Side-chain replacements in a minibinder against a fatty-acid binding protein

The target is a protein containing a cytosolic fatty-acid binding domain, a fold known for carrying lipids inside cells.

Target sequence: MEPFLGSWQLETSENFDNVLKELGVGFLTRQVYRISKPTFTVSRLEGCKYKMRSESTFKTTEFEFKLGEEFEEETPDGRTVKSTITIKGGTLKQVQVGEKTTYIDRVVEGNQLKTVSHLHPNFHHPPAFSCLQTPFFISVQVVQVGDVVSTRIYVKI

Starting binder, a helical design of 63 residues: SRREVMMDVFLRVLRIGRYVNAGDARSAAESFELLRAFFKENRVTEPKAVDLFRRVEAVVRAQ

Predicted structure:
């Protein structure tokens, strides 16, 4: 868990609208989420527990968990799901079981300038600040629902 | 503050979205007019908010 602890700011989000659409999220709700750039925070609690908190301009969600133990959460998009979080080979893996199953993988990378350039597929039009000024650590989040996959990049703050 | 204005814009759009999803075109249209009044009264000019307003308008008109 140690590499994942701290606060992370969403920098880029590829294809997340299609993930939300696959999950049944309505168009206007997707537009609000599309322009939101949440901060998420991972904290260590007592008793081998952890907390994840997601904060945006309009919504804050949080949950506590132990690795390997199922818990219930309300997703930022308003679904109630049963989740299990594990670590395997340096990857933080979350499975959300509801009407549809969502797989979420998180990996932390320390080579920030090189990793950001590699993970930014449209280098032709990068915002100068997001490509050249990215801090030392990123978190790569891969979200999958069925055949739909989204890649989201967070930067440690 | 402008952060509070943006929060209110987002909450109003989410409410309109719920009416649209429920097929309640009348409530969606009424809530959109409240959003329009809010934009005028608070001089909302933020590019993200203006873009969002136009998208909401298009959806409500298609109802």
């Amino acid at each position: 868990m140690e590499p994942f602890l701290g606060s992370w700011q969403l920098e880029t989000s590829e294809n997340f609208d299609n993930v939300l659409k696959e999950l049944g999220v309505g168009f206007l709700t997707r537009q609000v989420y599309r322009i939101s750039k949440p901060t998420f925070t991972v904290s260590r609690l007592e008793g081998c527990k952890y907390k994840m908190r997601s904060e945006s301009t309009f919504k804050t969600t949080e949950f506590e968990f132990k690795l390997g133990e199922e818990f219930e959460e309300e997703t930022p998009d308003g679904r109630t799901v049963k989740s299990t979080i594990t670590i395997k080979g340096g990857t933080l893996k979350q499975v959300q079981v509801g009407e549809k199953t969502t797989y979420i993988d998180r990996v932390v990378e320390g080579n920030q300038l090189k990793t950001v350039s590699h993970l930014h597929p449209n280098f032709h039009h990068p915002p100068a600040f997001s490509c050249l000024q990215t801090p030392f650590f990123i978190s790569v989040q891969v979200v999958q629902v069925g055949d739909v996959v989204s890649t989201r990049i967070y930067v440690k703050i | 503050s402008r952060r509070e204005v943006m929060m209110d814009v987002f909450l109003r759009v989410l409410r309109i979205g719920r009416y649209v999803n429920a097929g309640d075109a009348r409530s969606a249209a009424e809530s959109f007019e409240l959003l329009r009044a809010f934009f005028k009264e608070n001089r909302v000019t933020e590019p993200k908010a203006v873009d969002l307003f136009r998208r909401v308008e298009a959806v409500v008109r298609a109802q």

The site on the target combines a helical stretch (Phe27, Leu28, Thr29, Gln31, Val32, Arg34 and Ile35) with a loop (Ser56, Thr57 and Phe58). The binder faces it with its first and third helices.

All structures here are predictions, and the binding outcomes are computed from their interfaces rather than measured. Each candidate makes one replacement in the parent, meaning the best design so far.

Binder Val20, in the first helix, only grazes target Leu28. Does V20L give better predicted affinity than the parent has? No, poorer. The leucine still only brushes Leu28, so its extra bulk appears to buy nothing. Elsewhere, binder Lys48 moves near the like charge of target Lys37, a possible cost, while binder Leu52 gains contact with target Ile35.

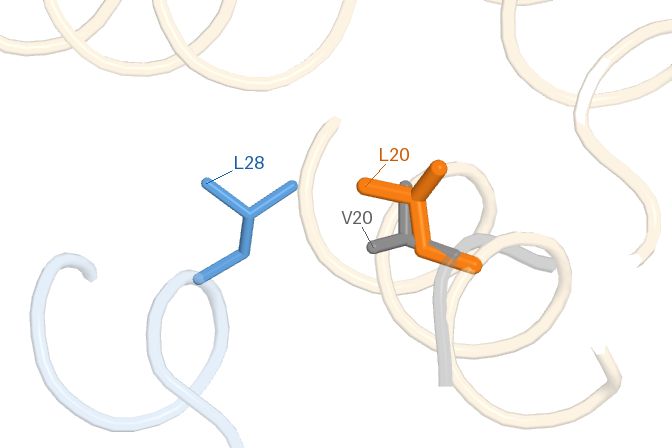
V20L beside target Leu28, with the old side chain in gray, the new one in orange and target residues in blue. Each close-up shows one of several predicted models, with close polar atoms joined by dashes; only those that persist from model to model count as bonds in the text.

Binder Arg55, in the third helix, lies against target Gln31 and hydrogen-bonds to it, close to the positive charge of target Arg34. Would R55K be expected to compromise the binder's hold? Unlikely; the hold probably stays the same. Lysine keeps both the bond and the charge, which may explain why it substitutes evenly. The parent is retained.

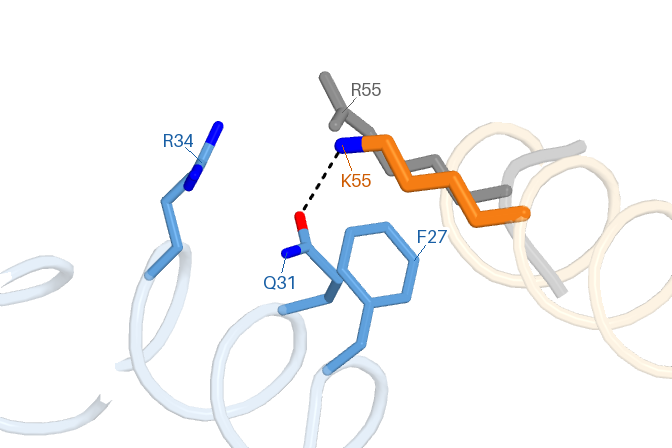
R55K with target Phe27, Gln31 and Arg34.

Binder Lys48, also in the third helix, rests on target Ile35. Is predicted binding tighter or looser after K48M? Looser. Methionine touches Ile35 too and would seem a natural partner for it, so the contacts leave this loss unexplained.

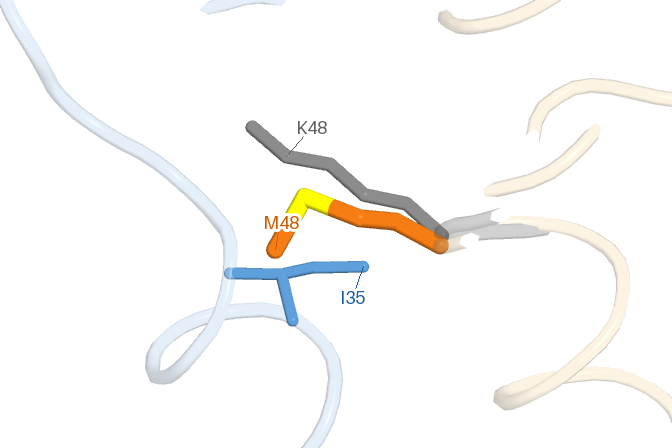
K48M beside target Ile35.

Binder Phe10, in the first helix, spans both parts of the site, touching target Val32, Ile35, Thr57 and Phe58. Is there reason to worry that F10L might harm binding? Yes, binding is predicted to worsen. Leucine meets the same partners, though binder Lys48 comes away from target Ile35. A shorter, branched side chain may fill this space less well.

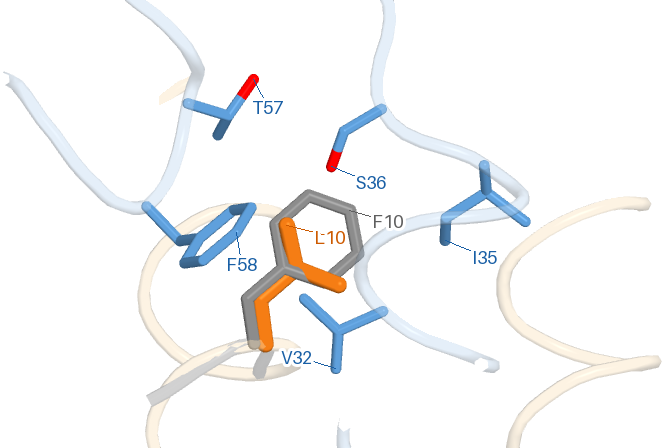
F10L among target Val32, Ile35, Ser36, Thr57 and Phe58.

Binder Val13, a turn further along, sits against target Val32. What is the expected binding outcome of V13Y? Likely much impaired relative to the parent. The complex can no longer be modelled with confidence, so the tyrosine's contacts are unknown. Its large ring plausibly has no room where valine fitted.

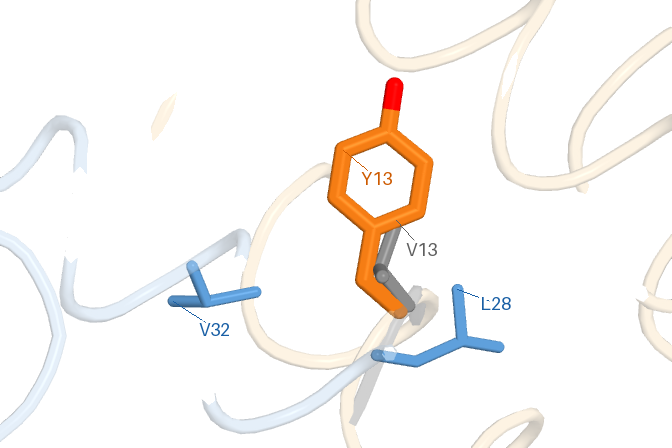
V13Y laid onto the parent's pose, with target Leu28 and Val32.

Binder Arg3, near the start of the first helix, skims target Ser56 and Thr57. Does R3Q leave the target bound more firmly in the model? No, about as firmly. Glutamine makes only glancing contact with Thr57, suggesting that little depends on this edge position. The starting design remains the parent.

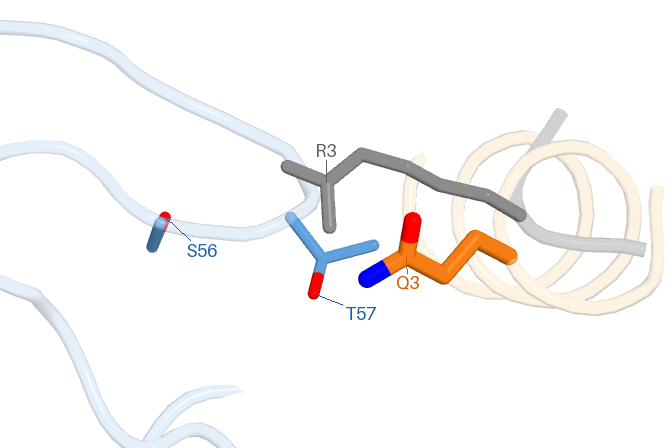
R3Q near target Ser56 and Thr57.

Binder Val59, late in the third helix, contacts target Phe27 and Leu28. Does V59F bring better predicted affinity? Yes, better. Phenylalanine keeps both partners, and its broad ring probably covers this hydrophobic pair more fully. Nearby, binder Leu52 picks up target Ile35, and binder Arg55 shifts its packing from target Gln31 to Arg34. This candidate becomes the parent.

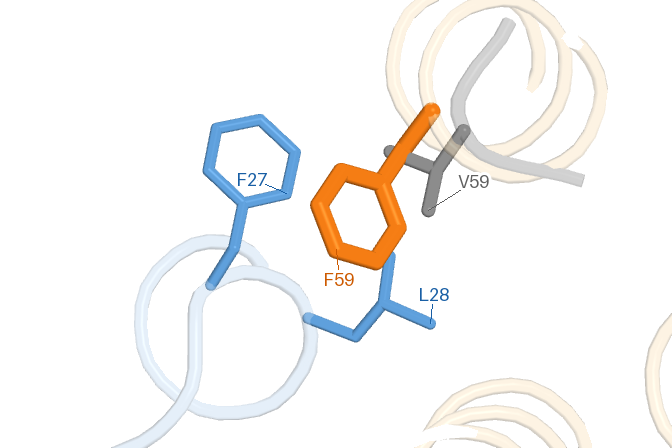
V59F against target Phe27 and Leu28.

Binder Phe10 still bridges target Val32, Ile35, Thr57 and Phe58. Would F10M be expected to weaken the hold? Unlikely; the hold would probably tighten. Methionine reaches the same residues, so the contacts alone do not separate it from phenylalanine or leucine. Its long, flexible, unbranched chain may follow the surface between helix and loop better than either. F10M is carried forward alongside V59F.

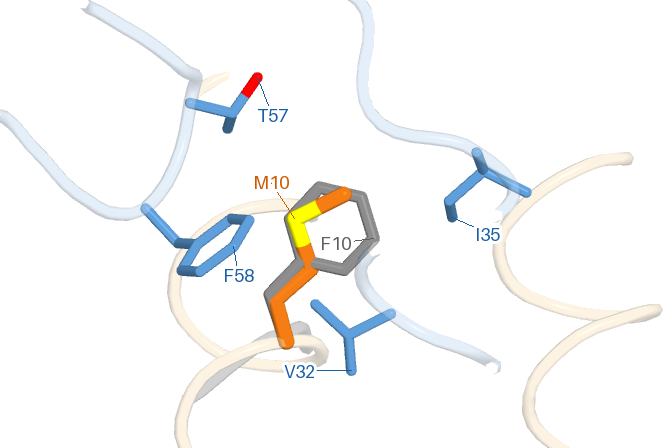
F10M among target Val32, Ile35, Thr57 and Phe58.

Binder Gly17, in the first helix, makes only faint contact with target Leu28. Tighter or looser predicted binding after G17N? Much looser. Asparagine presses on Leu28 and hydrogen-bonds to target Thr29, but binder Leu14 loses Thr29 and binder Arg55 loses its bond to target Gln31. The added side chain probably wedges the surfaces apart, costing more than its new bond returns.

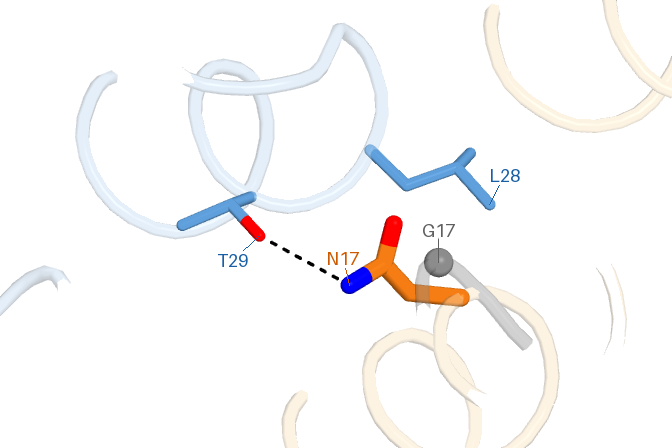
G17N with target Leu28 and Thr29.

Binder Val56, in the third helix, lies against target Leu28. Should V56T raise concern about binding? No, the prediction is essentially unchanged. Threonine has nearly the shape of valine and keeps the Leu28 contact, so a hydroxyl seems tolerable here. The parent stays as it is.

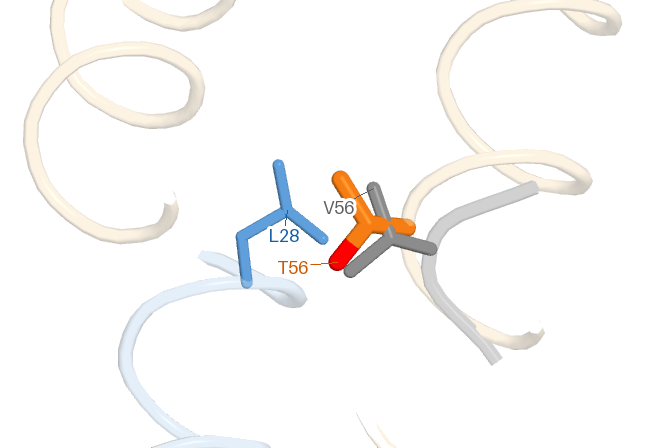
V56T beside target Leu28.

Binder Phe59 covers target Phe27 and Leu28. How is F59L expected to bind relative to the parent? Likely far more weakly. Leucine still touches both residues, as valine did. With both aliphatic side chains falling short of phenylalanine, the size and flat face of the ring appear to matter beyond hydrophobicity alone.

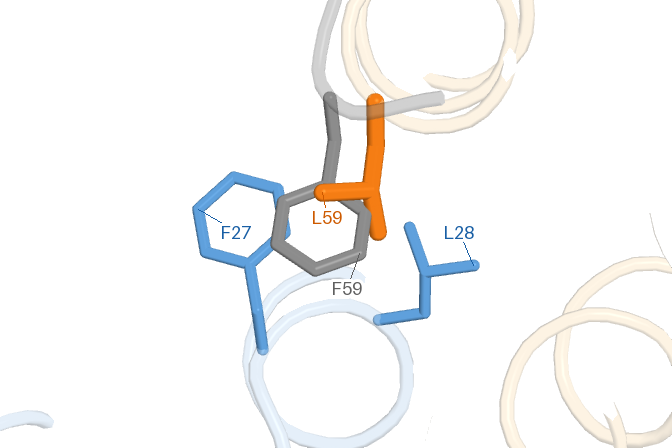
F59L against target Phe27 and Leu28.

Binder Met7, in the first helix, rests on Thr57 in the target's loop. Is the target predicted to be held more firmly after M7R? Yes, more firmly. Arginine touches target Phe58 as well as Thr57, and binder Arg3 settles against Thr57. The longer reach probably helps, and arginine's flat, positive tip can pair favorably with an aromatic ring. M7R joins the parent.

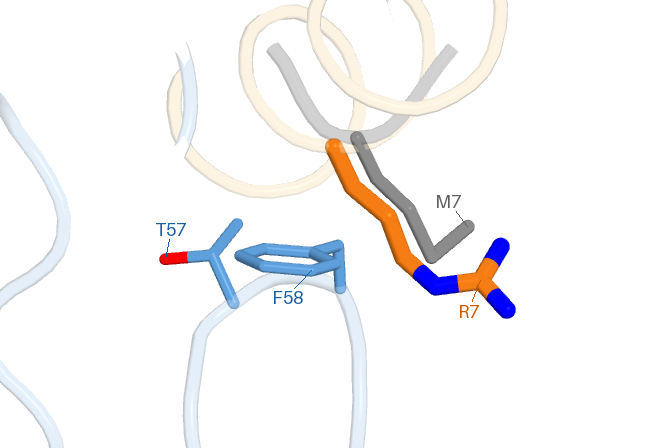
M7R with target Thr57 and Phe58.

Binder Arg3 now leans on target Thr57. Does R3Q give better predicted affinity in this setting? No, about equal affinity. Glutamine again only brushes Thr57, so even the closer arginine contact seems to contribute little. The parent keeps Arg3.

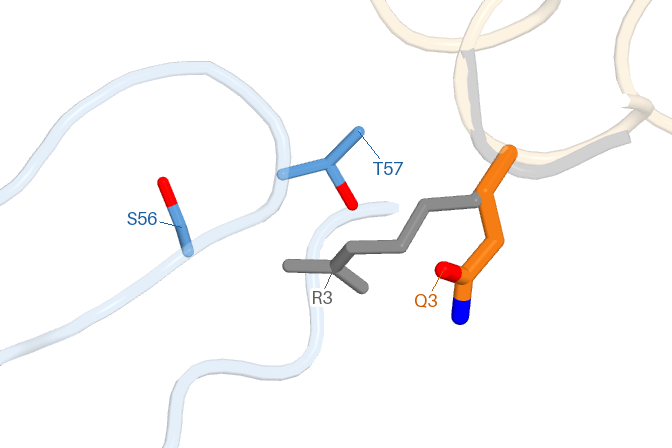
R3Q near target Ser56 and Thr57.

Binder Leu14, in the first helix, nestles among target Thr29, Val32 and Phe58. Would L14Q be likely to compromise the modelled hold? Yes, severely. Glutamine retains only Phe58, and binder Arg3 slips off target Thr57. A polar amide is probably a poor match for this largely nonpolar hollow.

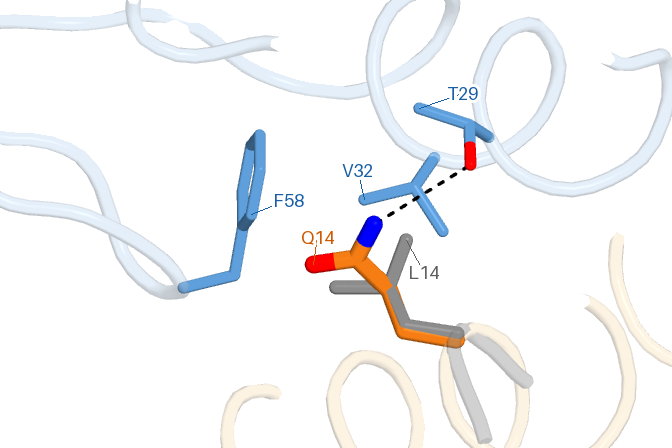
L14Q with target Thr29, Val32 and Phe58.

Binder Leu52, in the third helix, lies against target Gln31. Is binding computed to be tighter or looser after L52V? Looser. Valine touches target Gln31 and Arg34, and binder Arg7 gains a hydrogen bond to the backbone of target Thr57. However, the salt bridge from binder Asp51 to target Arg34 and the bond from binder Arg55 to target Gln31 both disappear, and binder Met10 trades target Thr57 for Ser36. The shorter side chain seems to let the binder shift into a less favorable position.

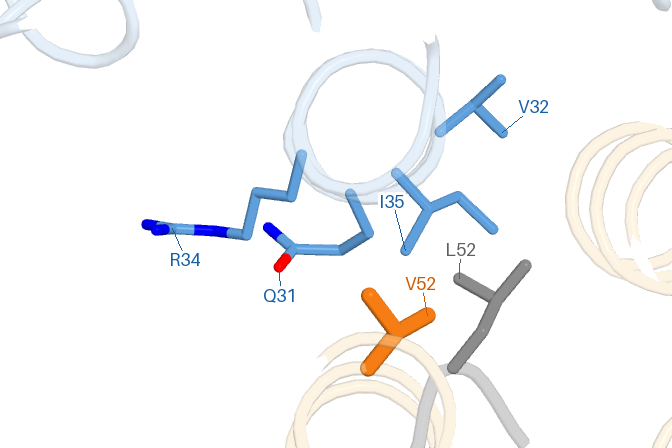
L52V with target Gln31, Val32, Arg34 and Ile35.

Binder Leu14 remains in contact with target Thr29, Val32 and Phe58. Is L14F a cause for worry? Yes, binding is predicted to worsen sharply. The ring keeps Thr29 and Phe58 but misses Val32, and binder Val13 loses target Leu28. New contacts from binder Met6 to target Ile35 and from binder Arg7 to the target Thr57 backbone do not compensate. Taken with the glutamine result, this suggests the hollow needs leucine's shape as well as its nonpolar character.

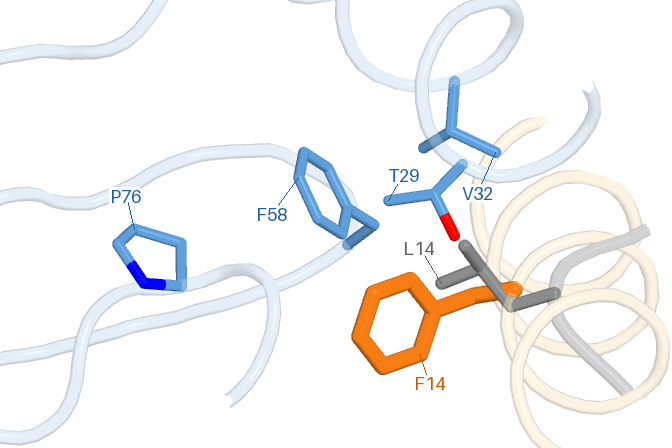
L14F with target Thr29, Val32, Phe58 and Pro76.

Binder Arg7 extends across target Thr57 and Phe58. What binding outcome is expected for R7E? Likely impaired relative to the parent. Glutamate, like the original methionine, touches only Thr57, and binder Arg3 loses its contact with that residue. Reaching target Phe58 thus looks important, although length and charge change together and their effects cannot be separated.

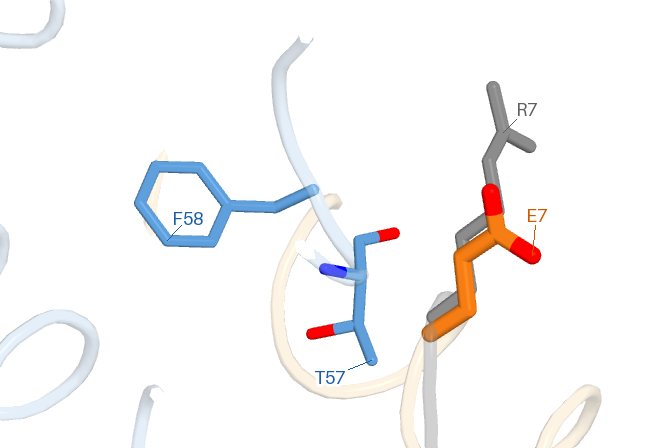
R7E with target Thr57 and Phe58.

The best design overall carries M7R, F10M and V59F. Its interface is modelled with confidence, and it is predicted to bind far better than the starting design.

Final sequence: SRREVMRDVMLRVLRIGRYVNAGDARSAAESFELLRAFFKENRVTEPKAVDLFRRVEAFVRAQ

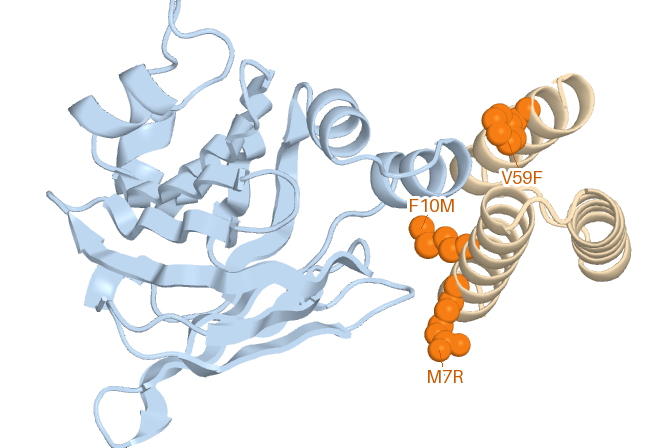
The final complex, with the target in pale blue, the binder in pale orange and the side chains that differ from the start as orange spheres.

For this target, the predictions favor a closely fitted, mostly nonpolar face on the binder's first helix. That means flexible methionine at position 10 between the target's helix and loop, leucine at 14 against target Thr29, Val32 and Phe58, and arginine at 7 reaching target Phe58. Small residues, Val13 and Gly17, appear to let this helix sit close.

On the binder's third helix, the predictions favor an aromatic ring at 59 over target Phe27 and Leu28, lysine at 48, and leucine at 52, which seems to preserve the polar links from binder Asp51 and Arg55 to target Arg34 and Gln31. They allow glutamine at binder position 3, lysine at 55 and threonine at 56. They argue against added bulk at binder positions 13, 17 and 20, a polar or aromatic residue at 14, an acidic one at 7, and leucine at 10 or 59.